The target is a PrcB C-terminal domain-containing protein from Planctomycetota.

Target sequence: MLVGAVAIVGCQLDKPGPTTLPADAEELPILWQTSGTYSRLTKAVRLVIRDAGTLAQVPLCEVPVNFETEMVLLAGLGPTPRSDCGIIIQQAWKKNGRIWVLERQVYPGSQMSSGLRPASPWTVVVVPRSDLDVEGYSSSPPRGLLLPGSPPH

Starting binder, a 90-residue minibinder: NEEEYTAQNAAYPALMRFMNGMEWAFKAIKKGVNVDEAVKIGYEYLEKLQEIFDPVEDGTKEEIKEAAKEAEKAGKKFEKKLKKFVEKNQ

Modelled complex:
Amino acid sequence: MLVGAVAIVGCQLDKPGPTTLPADAEELPILWQTSGTYSRLTKAVRLVIRDAGTLAQVPLCEVPVNFETEMVLLAGLGPTPRSDCGIIIQQAWKKNGRIWVLERQVYPGSQMSSGLRPASPWTVVVVPRSDLDVEGYSSSPPRGLLLPGSPPH
Amino acid sequence: NEEEYTAQNAAYPALMRFMNGMEWAFKAIKKGVNVDEAVKIGYEYLEKLQEIFDPVEDGTKEEIKEAAKEAEKAGKKFEKKLKKFVEKNQ
Repeated sequence: MLVGAVAIVGCQLDKPGPTTLPADAEELPILWQTSGTYSRLTKAVRLVIRDAGTLAQVPLCEVPVNFETEMVLLAGLGPTPRSDCGIIIQQAWKKNGRIWVLERQVYPGSQMSSGLRPASPWTVVVVPRSDLDVEGYSSSPPRGLLLPGSPPH
Repeated sequence: NEEEYTAQNAAYPALMRFMNGMEWAFKAIKKGVNVDEAVKIGYEYLEKLQEIFDPVEDGTKEEIKEAAKEAEKAGKKFEKKLKKFVEKNQ
């Protein structure tokens, strides 16, 4: 059961690996982060965003970013039946010529009765700019990412 | 206007059906009900929609219309399952 997988880890402190980096890893500090429960995201998505034009295609929130020195990482779960699911980005680092991202996904516990509505949870972070590939993240938004309005006709 | 009927636009009613159906079901049941069955029904429908619309993302109008018909069938099944769940838990 997915809920059972997170029941104990609600304390994050049970996962020591993310806070101890290998000697050859360079931490990529999270300069700013916000998360939300609701969005028009239609599917799960992982994006690295390096320009304002791309950011404008995924208008989840205002993001205080200077693309000359910074970039954005965006993670979305896509539609969920319950609003008490969530996602955050806990850490990022450079290693072996790539950027790695540690995400934490939150699943509902047995007492989450207030989360009984559908959602599309997401998180957005600002990190220092890098041209390295971000493992598991794409630089191009997938087609159909945002829920459109009704068909125009 | 150059906007054409797309798989994204055809999927919109099915996704709204998901959102409206889940919200209705959760509001209609008694408090304290275990909702795992409803959550499973929701994820099964979302998975079915992905199976229906992903192959026609760049499809012809005819292919997209066929996907919309399949999505309508999946949506009716989703609503029927939710209705049965609600009837058991009102």

Every structure and outcome below is a computed prediction, and none is a laboratory measurement.

## Step 1: Y12T/L15W

In the binder's first helix, Tyr12 rests against target Leu147 and Pro148, and Leu15 against Thr42 and Leu147. The Y12T/L15W variant is predicted to gain affinity over the start, and both changes are kept. Thr12 only grazes its partners, while Trp15 retains those of leucine and reaches target Pro79. Elsewhere, binder Glu23 gains a salt bridge to Arg117 and Phe26 meets Pro81 and Arg82, though Phe18 loses Thr80 and Val35 loses Leu116. The broad indole plausibly covers more target surface, but neither change is tested alone.

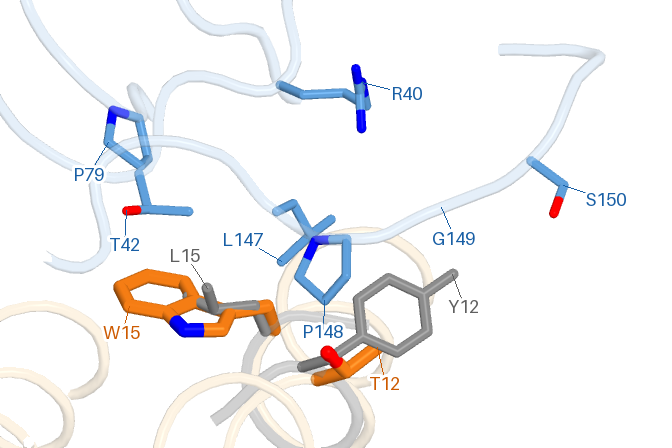
L15W and Y12T near target Thr42, Pro79, Leu147 and Pro148, with old side chains in gray, new ones in orange and target residues in blue. Only one of the repeated predictions is pictured each time, with dashes for its possible hydrogen bonds; some don't hold up in repeat predictions, and the text doesn't count them.

## Step 2: V35I

Val35, in the loop between the binder's first two helices, now touches target Met112 and forms a backbone hydrogen bond with Ser110. The V35I variant's predicted affinity rises above the best design so far, and the change is carried forward. Ile35 preserves both interactions and also reaches target Arg82. Its extra carbon probably fills a little more space while keeping the branched shape of valine.

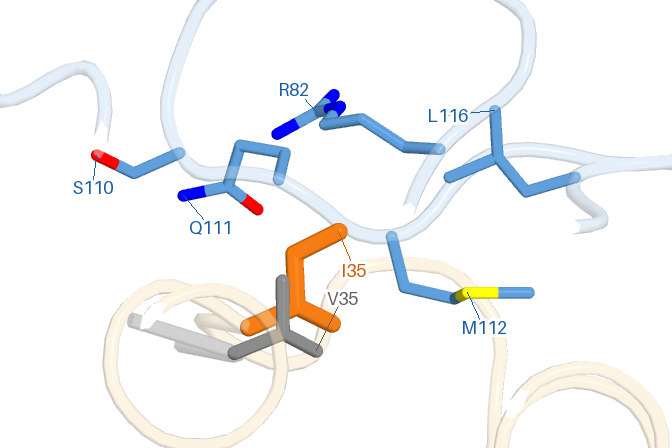
V35I among target Arg82, Ser110, Gln111, Met112 and Leu116.

## Step 3: N34R

The neighboring loop residue, Asn34, lightly brushes target Ser110. By prediction, the N34R variant may well bind less tightly than the best design so far, and it is dropped. Arg34 lies against Ser110 and hydrogen-bonds to it, but target Met112 loses its contact with binder Phe26 and its backbone bond with Gly32. The new bond seems not to repay that disturbance.

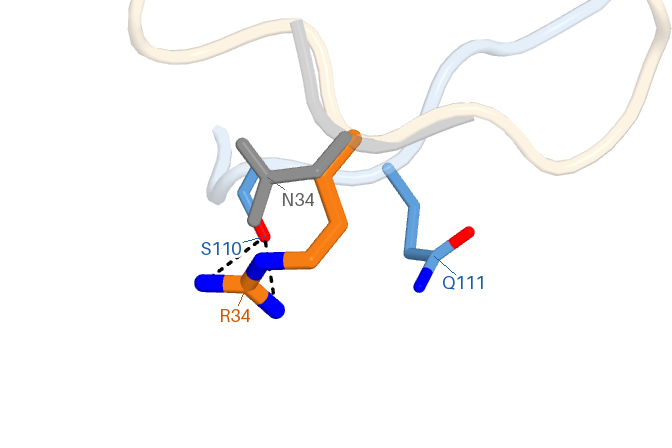
N34R beside target Ser110 and Gln111.

## Step 4: Y43E/E57G

Tyr43, in the binder's second helix, lies against target Thr80 and Pro81. Glu57, in the following loop, forms a salt bridge with target Lys43 and touches Arg143. Introducing Y43E/E57G brings a large decline in predicted binding, and the pair is discarded. The variant has no reliable placement on the target. An aromatic contact and a charge pair are removed together, so their shares cannot be separated here.

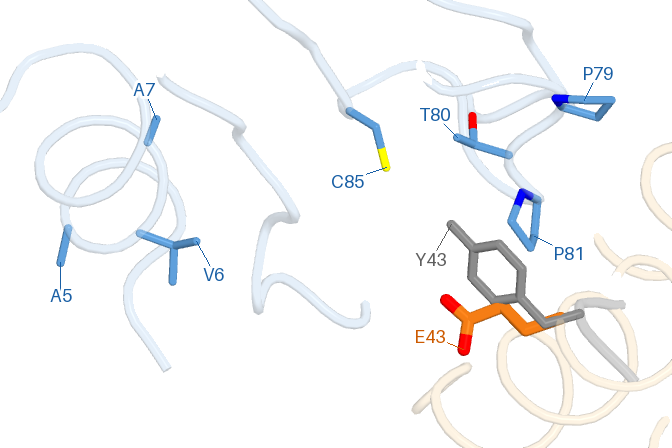
Y43E near target Pro79, Thr80 and Pro81.

## Step 5: V33T/Y43L

Binder Val33 makes a backbone hydrogen bond with target Met112, and Tyr43 covers Thr80 and Pro81. The V33T/Y43L variant loses a great deal of predicted affinity and is set aside. Thr33 keeps its bond, although neighboring Gly32 loses its own, and Leu43 touches only Pro81. Leucine may be a poor substitute for a flat ring against proline, but the more polar residue at 33 could also contribute.

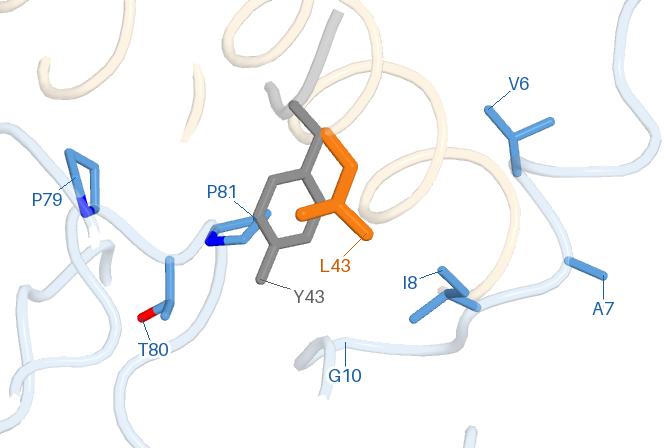
Y43L near target Pro79, Thr80 and Pro81.

## Step 6: Y43D

Here the only change is to binder Tyr43, the partner of target Thr80 and Pro81. The Y43D variant's predicted affinity sinks far below the best design so far, and tyrosine stays. No dependable binding arrangement emerges. A short, charged side chain probably cannot cover the proline, and would be costly to bury there.

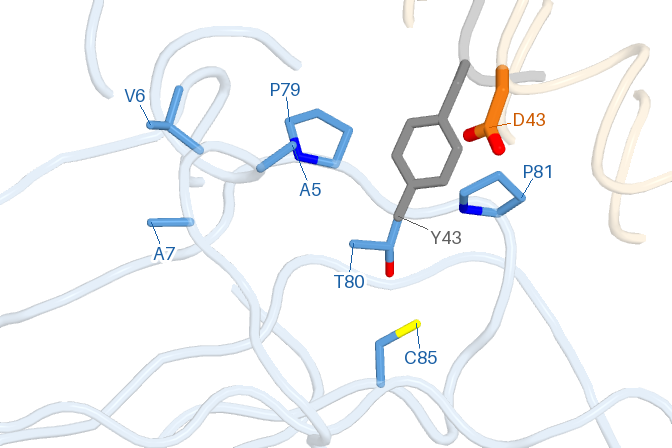
Y43D beside target Pro79, Thr80 and Pro81.

## Step 7: Y43Q

Glutamine, longer than aspartate and uncharged, replaces the same tyrosine over target Thr80 and Pro81. Taken alone, Y43Q is expected to make binding far weaker than in the best design so far, and it is not kept. Gln43 scarcely reaches Pro81, and the binder's loop loses its backbone bonds from Gly32 and Val33 to Met112 and from Ile35 to Ser110. Charge is therefore unlikely to be the whole problem. The ring may steady the binder enough for the loop to pair with the target.

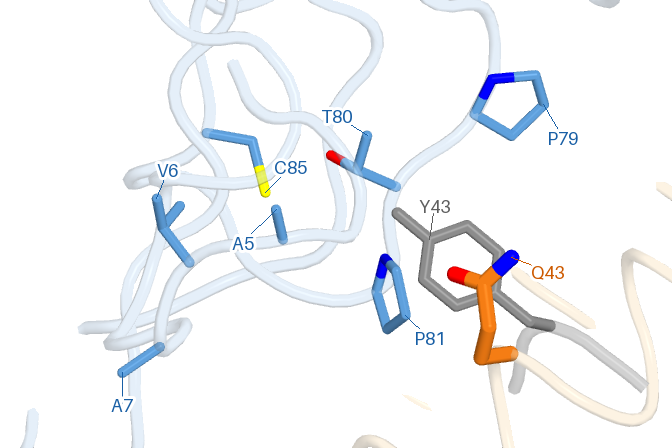
Y43Q beside target Pro79, Thr80 and Pro81.

## Step 8: D36E/Y43D

Asp36, at the start of the binder's second helix, touches and hydrogen-bonds to target Ser110, while Tyr43 meets Thr80 and Pro81. With D36E/Y43D comes a steep fall in modelled binding, and neither change is retained. Glu36 finds no stable partner, and Asp43 touches only Pro81. The binder shifts: Met16 meets target Leu147 and Phe18 meets Pro79, but Gln8 loses Leu146 and Pro148, and Met22 loses Pro81. Given step 6, Y43D could account for the decline by itself.

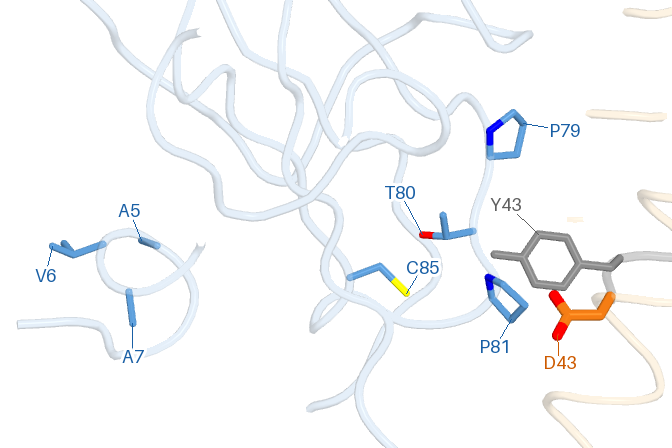
Y43D with target Pro79, Thr80 and Pro81.

## Step 9: F18Y/Y43S

Phe18, in the binder's first helix, contacts target Thr80, Pro81 and Pro118, sharing the first two with Tyr43. The F18Y/Y43S variant loses much of its predicted affinity and is dropped. Its position on the target is uncertain. Serine probably leaves the tyrosine's space unfilled, so the result says little about whether position 18 tolerates a hydroxyl.

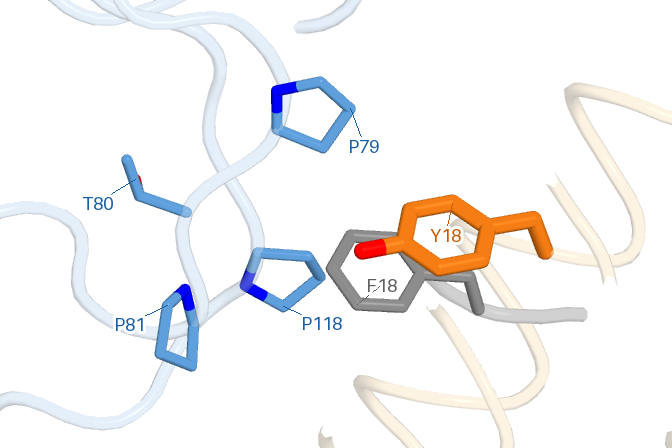
F18Y among target Pro79, Thr80, Pro81 and Pro118.

## Step 10: E57K

This change reverses the charge of binder Glu57, which pairs with target Lys43 and touches Arg143. The E57K variant's computed affinity falls below the best design so far, so glutamate remains. The salt bridge disappears, and Lys57 makes only glancing contact with Arg143. An acid appears better suited to these positively charged neighbors.

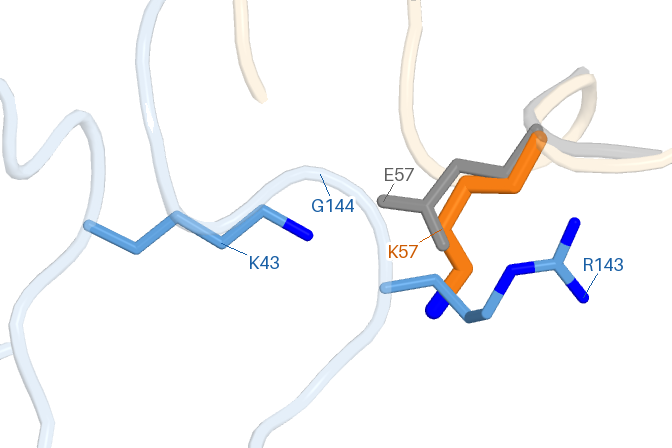
E57K near target Lys43, Arg143 and Gly144.

## Step 11: F18R

Arginine replaces binder Phe18, whose ring sits against target Thr80, Pro81 and Pro118. On its own, F18R is predicted to bind far less tightly than the best design so far, and it is discarded. The complex cannot be modelled with confidence. The two prolines likely favor a nonpolar ring and offer little to compensate a buried charge.

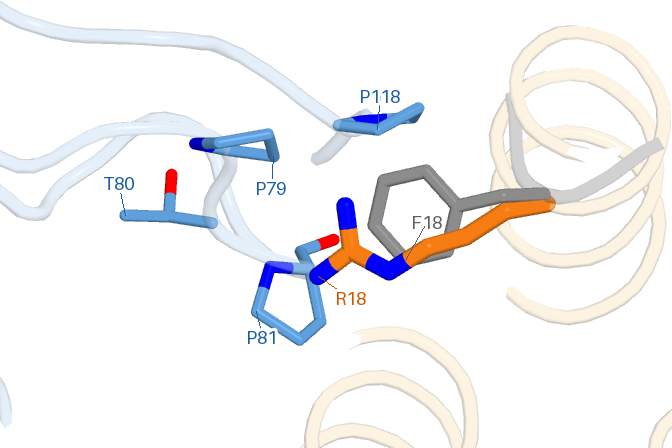
F18R, with the variant laid onto the earlier design's pose, near target Thr80, Pro81 and Pro118.

## Step 12: Q8I/Y43M

Gln8, early in the binder's first helix, touches target Gly144 and Pro148 and hydrogen-bonds to the backbone of Leu146. Tyr43 still lies on Thr80 and Pro81. Introducing Q8I/Y43M gives a decline in predicted binding, and the pair is set aside. Ile8 contacts Leu147 and Pro148 without the hydrogen bond, while Met43 touches target Gly10 and Pro81. The loss is milder than with the other replacements of Tyr43, perhaps because a long, flexible, nonpolar chain partly stands in for the ring, though Q8I confounds the comparison.

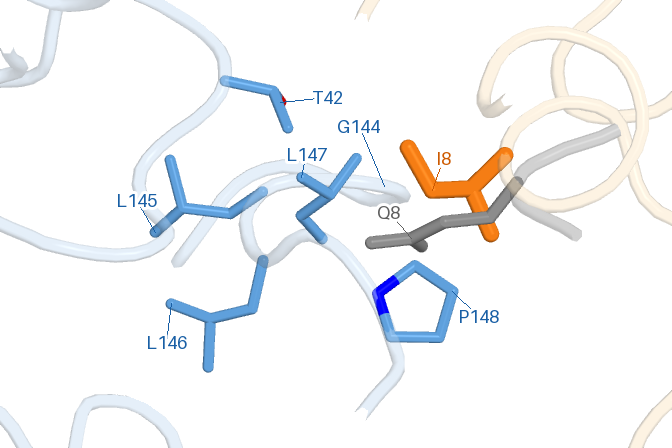
Q8I near target Gly144, Leu146, Leu147 and Pro148.

## Step 13: E23D/G32I

Glu23, in the binder's first helix, forms a salt bridge with target Arg117, and Gly32 in the loop bonds to the backbone of Met112. The E23D/G32I variant suffers a large loss of predicted affinity and is not kept. No trustworthy pose is found. Aspartate may be too short for the bridge, or isoleucine may forbid a backbone shape that glycine allows, and the pair cannot distinguish these explanations.

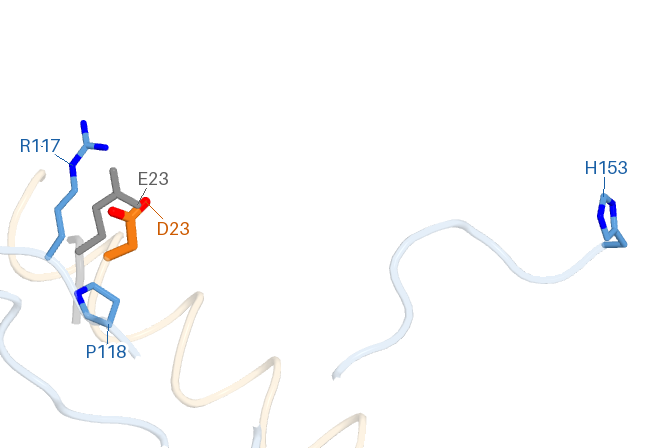
E23D near target Arg117, Pro118 and His153.

## Step 14: V33G

This change removes the side chain of binder Val33, whose backbone bonds to target Met112. The V33G variant's predicted affinity drops below the best design so far, and valine stays. The bond survives, so the contacts do not explain the loss. Glycine may simply leave the loop too flexible.

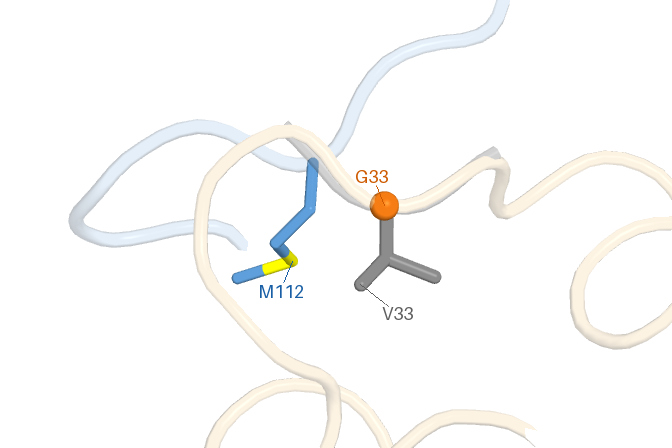
V33G beside target Met112.

## Step 15: T12I/D58I

Binder Thr12 only skims target Leu147 and Pro148, while Asp58, in the loop after the second helix, forms a salt bridge with Arg143. By prediction, the T12I/D58I variant may well bind more tightly than the best design so far, and it takes that design's place. Ile12 settles against Pro148 and Ile58 against Arg143, although Ile35 loses its contact with Arg82. Nonpolar contact may outweigh an exposed salt bridge here, but neither isoleucine can be credited separately.

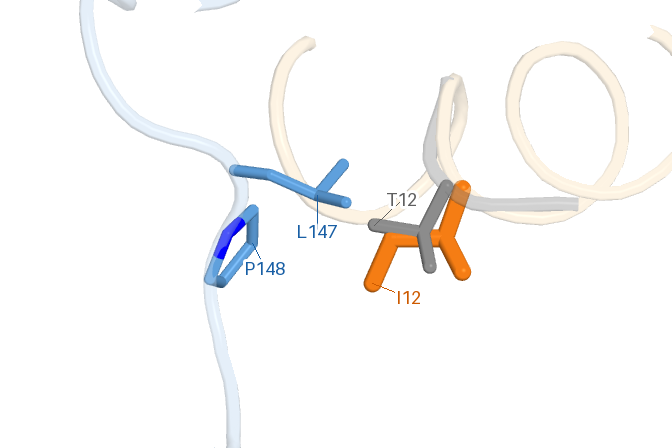
T12I beside target Leu147 and Pro148.

## Step 16: Q8E/M19L

In the binder's first helix, Gln8 touches target Gly144 and Pro148 and bonds to the Leu146 backbone, and Met19 rests on Pro118. Introducing Q8E/M19L yields essentially no shift in predicted binding, so the best design so far stands. Glu8 keeps the contacts but lacks the hydrogen bond, and Leu19 still meets Pro118. Unless the two changes offset each other, that bond appears dispensable and either nonpolar residue serves at 19.

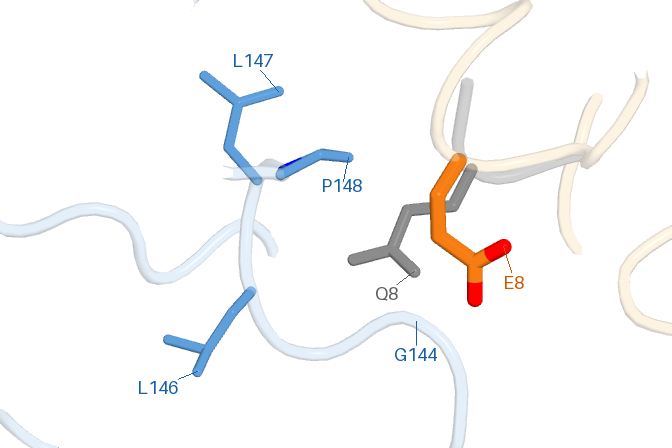
Q8E near target Gly144, Leu146, Leu147 and Pro148.

## Step 17: F18T

Threonine, small and uncharged, replaces binder Phe18 against target Thr80, Pro81 and Pro118. The F18T variant's predicted affinity falls sharply, and phenylalanine is retained. The binder again has no credible position on the target. Together with F18R, this suggests that the site needs a broad nonpolar surface, which neither replacement supplies.

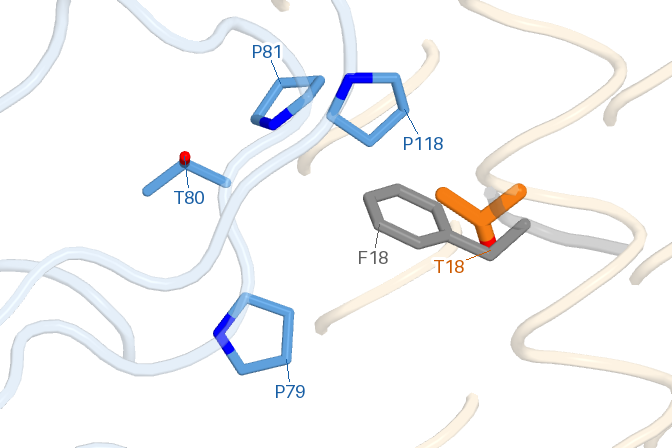
F18T among target Pro79, Thr80, Pro81 and Pro118.

## Step 18: D36E/E57V

Binder Asp36 hydrogen-bonds to target Ser110, and Glu57 pairs with Lys43 while touching Arg143. The D36E/E57V variant's modelled affinity sinks below the best design so far, and both changes are dropped. Glu36 still touches Ser110 and Val57 touches Arg143, but the hydrogen bond and salt bridge are gone. Either loss could matter, and the second agrees with the result for E57K.

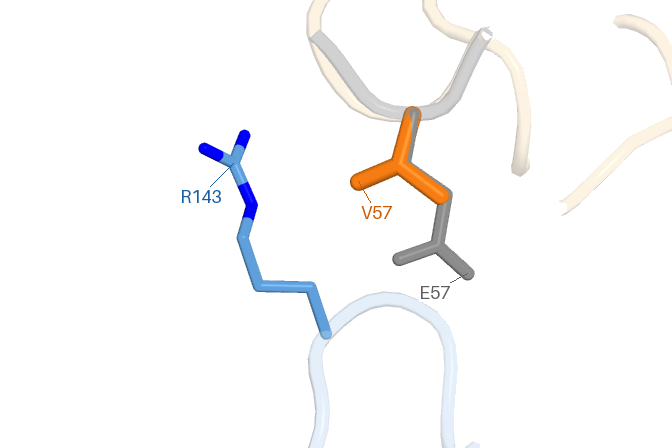
E57V beside target Arg143, with the old binder laid onto the new pose.

## What the target wants from a binder

The best design overall comes from step 15 and differs from the start by Y12I/L15W/V35I/D58I. Its interface is modelled with confidence, and it is predicted to bind far better than the starting binder.

Final sequence: NEEEYTAQNAAIPAWMRFMNGMEWAFKAIKKGVNIDEAVKIGYEYLEKLQEIFDPVEIGTKEEIKEAAKEAEKAGKKFEKKLKKFVEKNQ

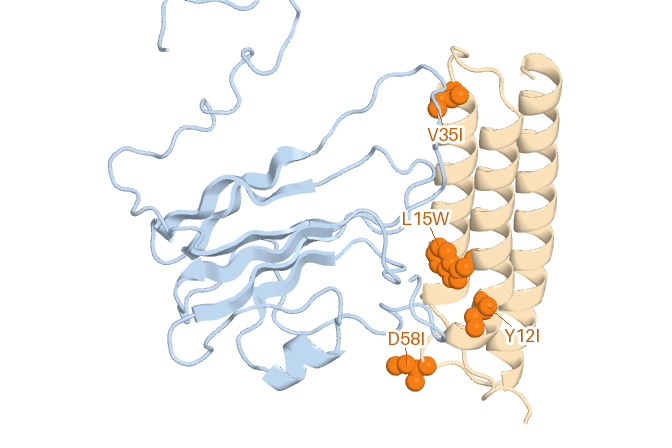
The whole final complex, with the target in pale blue, the binder in pale orange and side chains that differ from the start as orange spheres.

The predictions favor, above all, aromatic cover for the target's proline-rich loops. Binder Phe18 and Tyr43 meet Thr80 and Pro81, and every variant replacing either fares worse. Nonpolar Met19, Met22, Phe26, Val39 and Leu46 extend this surface across target Pro79, Pro81, Arg82 and Pro118. The favored design also places tryptophan at 15, against Thr42, Pro79 and Leu147, and isoleucines at 12 and 58, against Pro148 and Arg143, although these all arrive in paired changes.

Along target Ser110 to Met112, the predictions favor a loop that pairs through its backbone, with Gly32, Val33, Asn34 and Ile35, followed by the short Asp36. Near target Lys43 they favor an acid at 57, joined in the final design by a salt bridge from binder Asp54. Positions 8 and 19 appear to accept conservative changes. The choices to avoid are small, polar or charged replacements for the rings at 18 and 43, aliphatic substitutes for Tyr43, a positive charge at 57, and changes that loosen the loop or disturb its backbone bonds.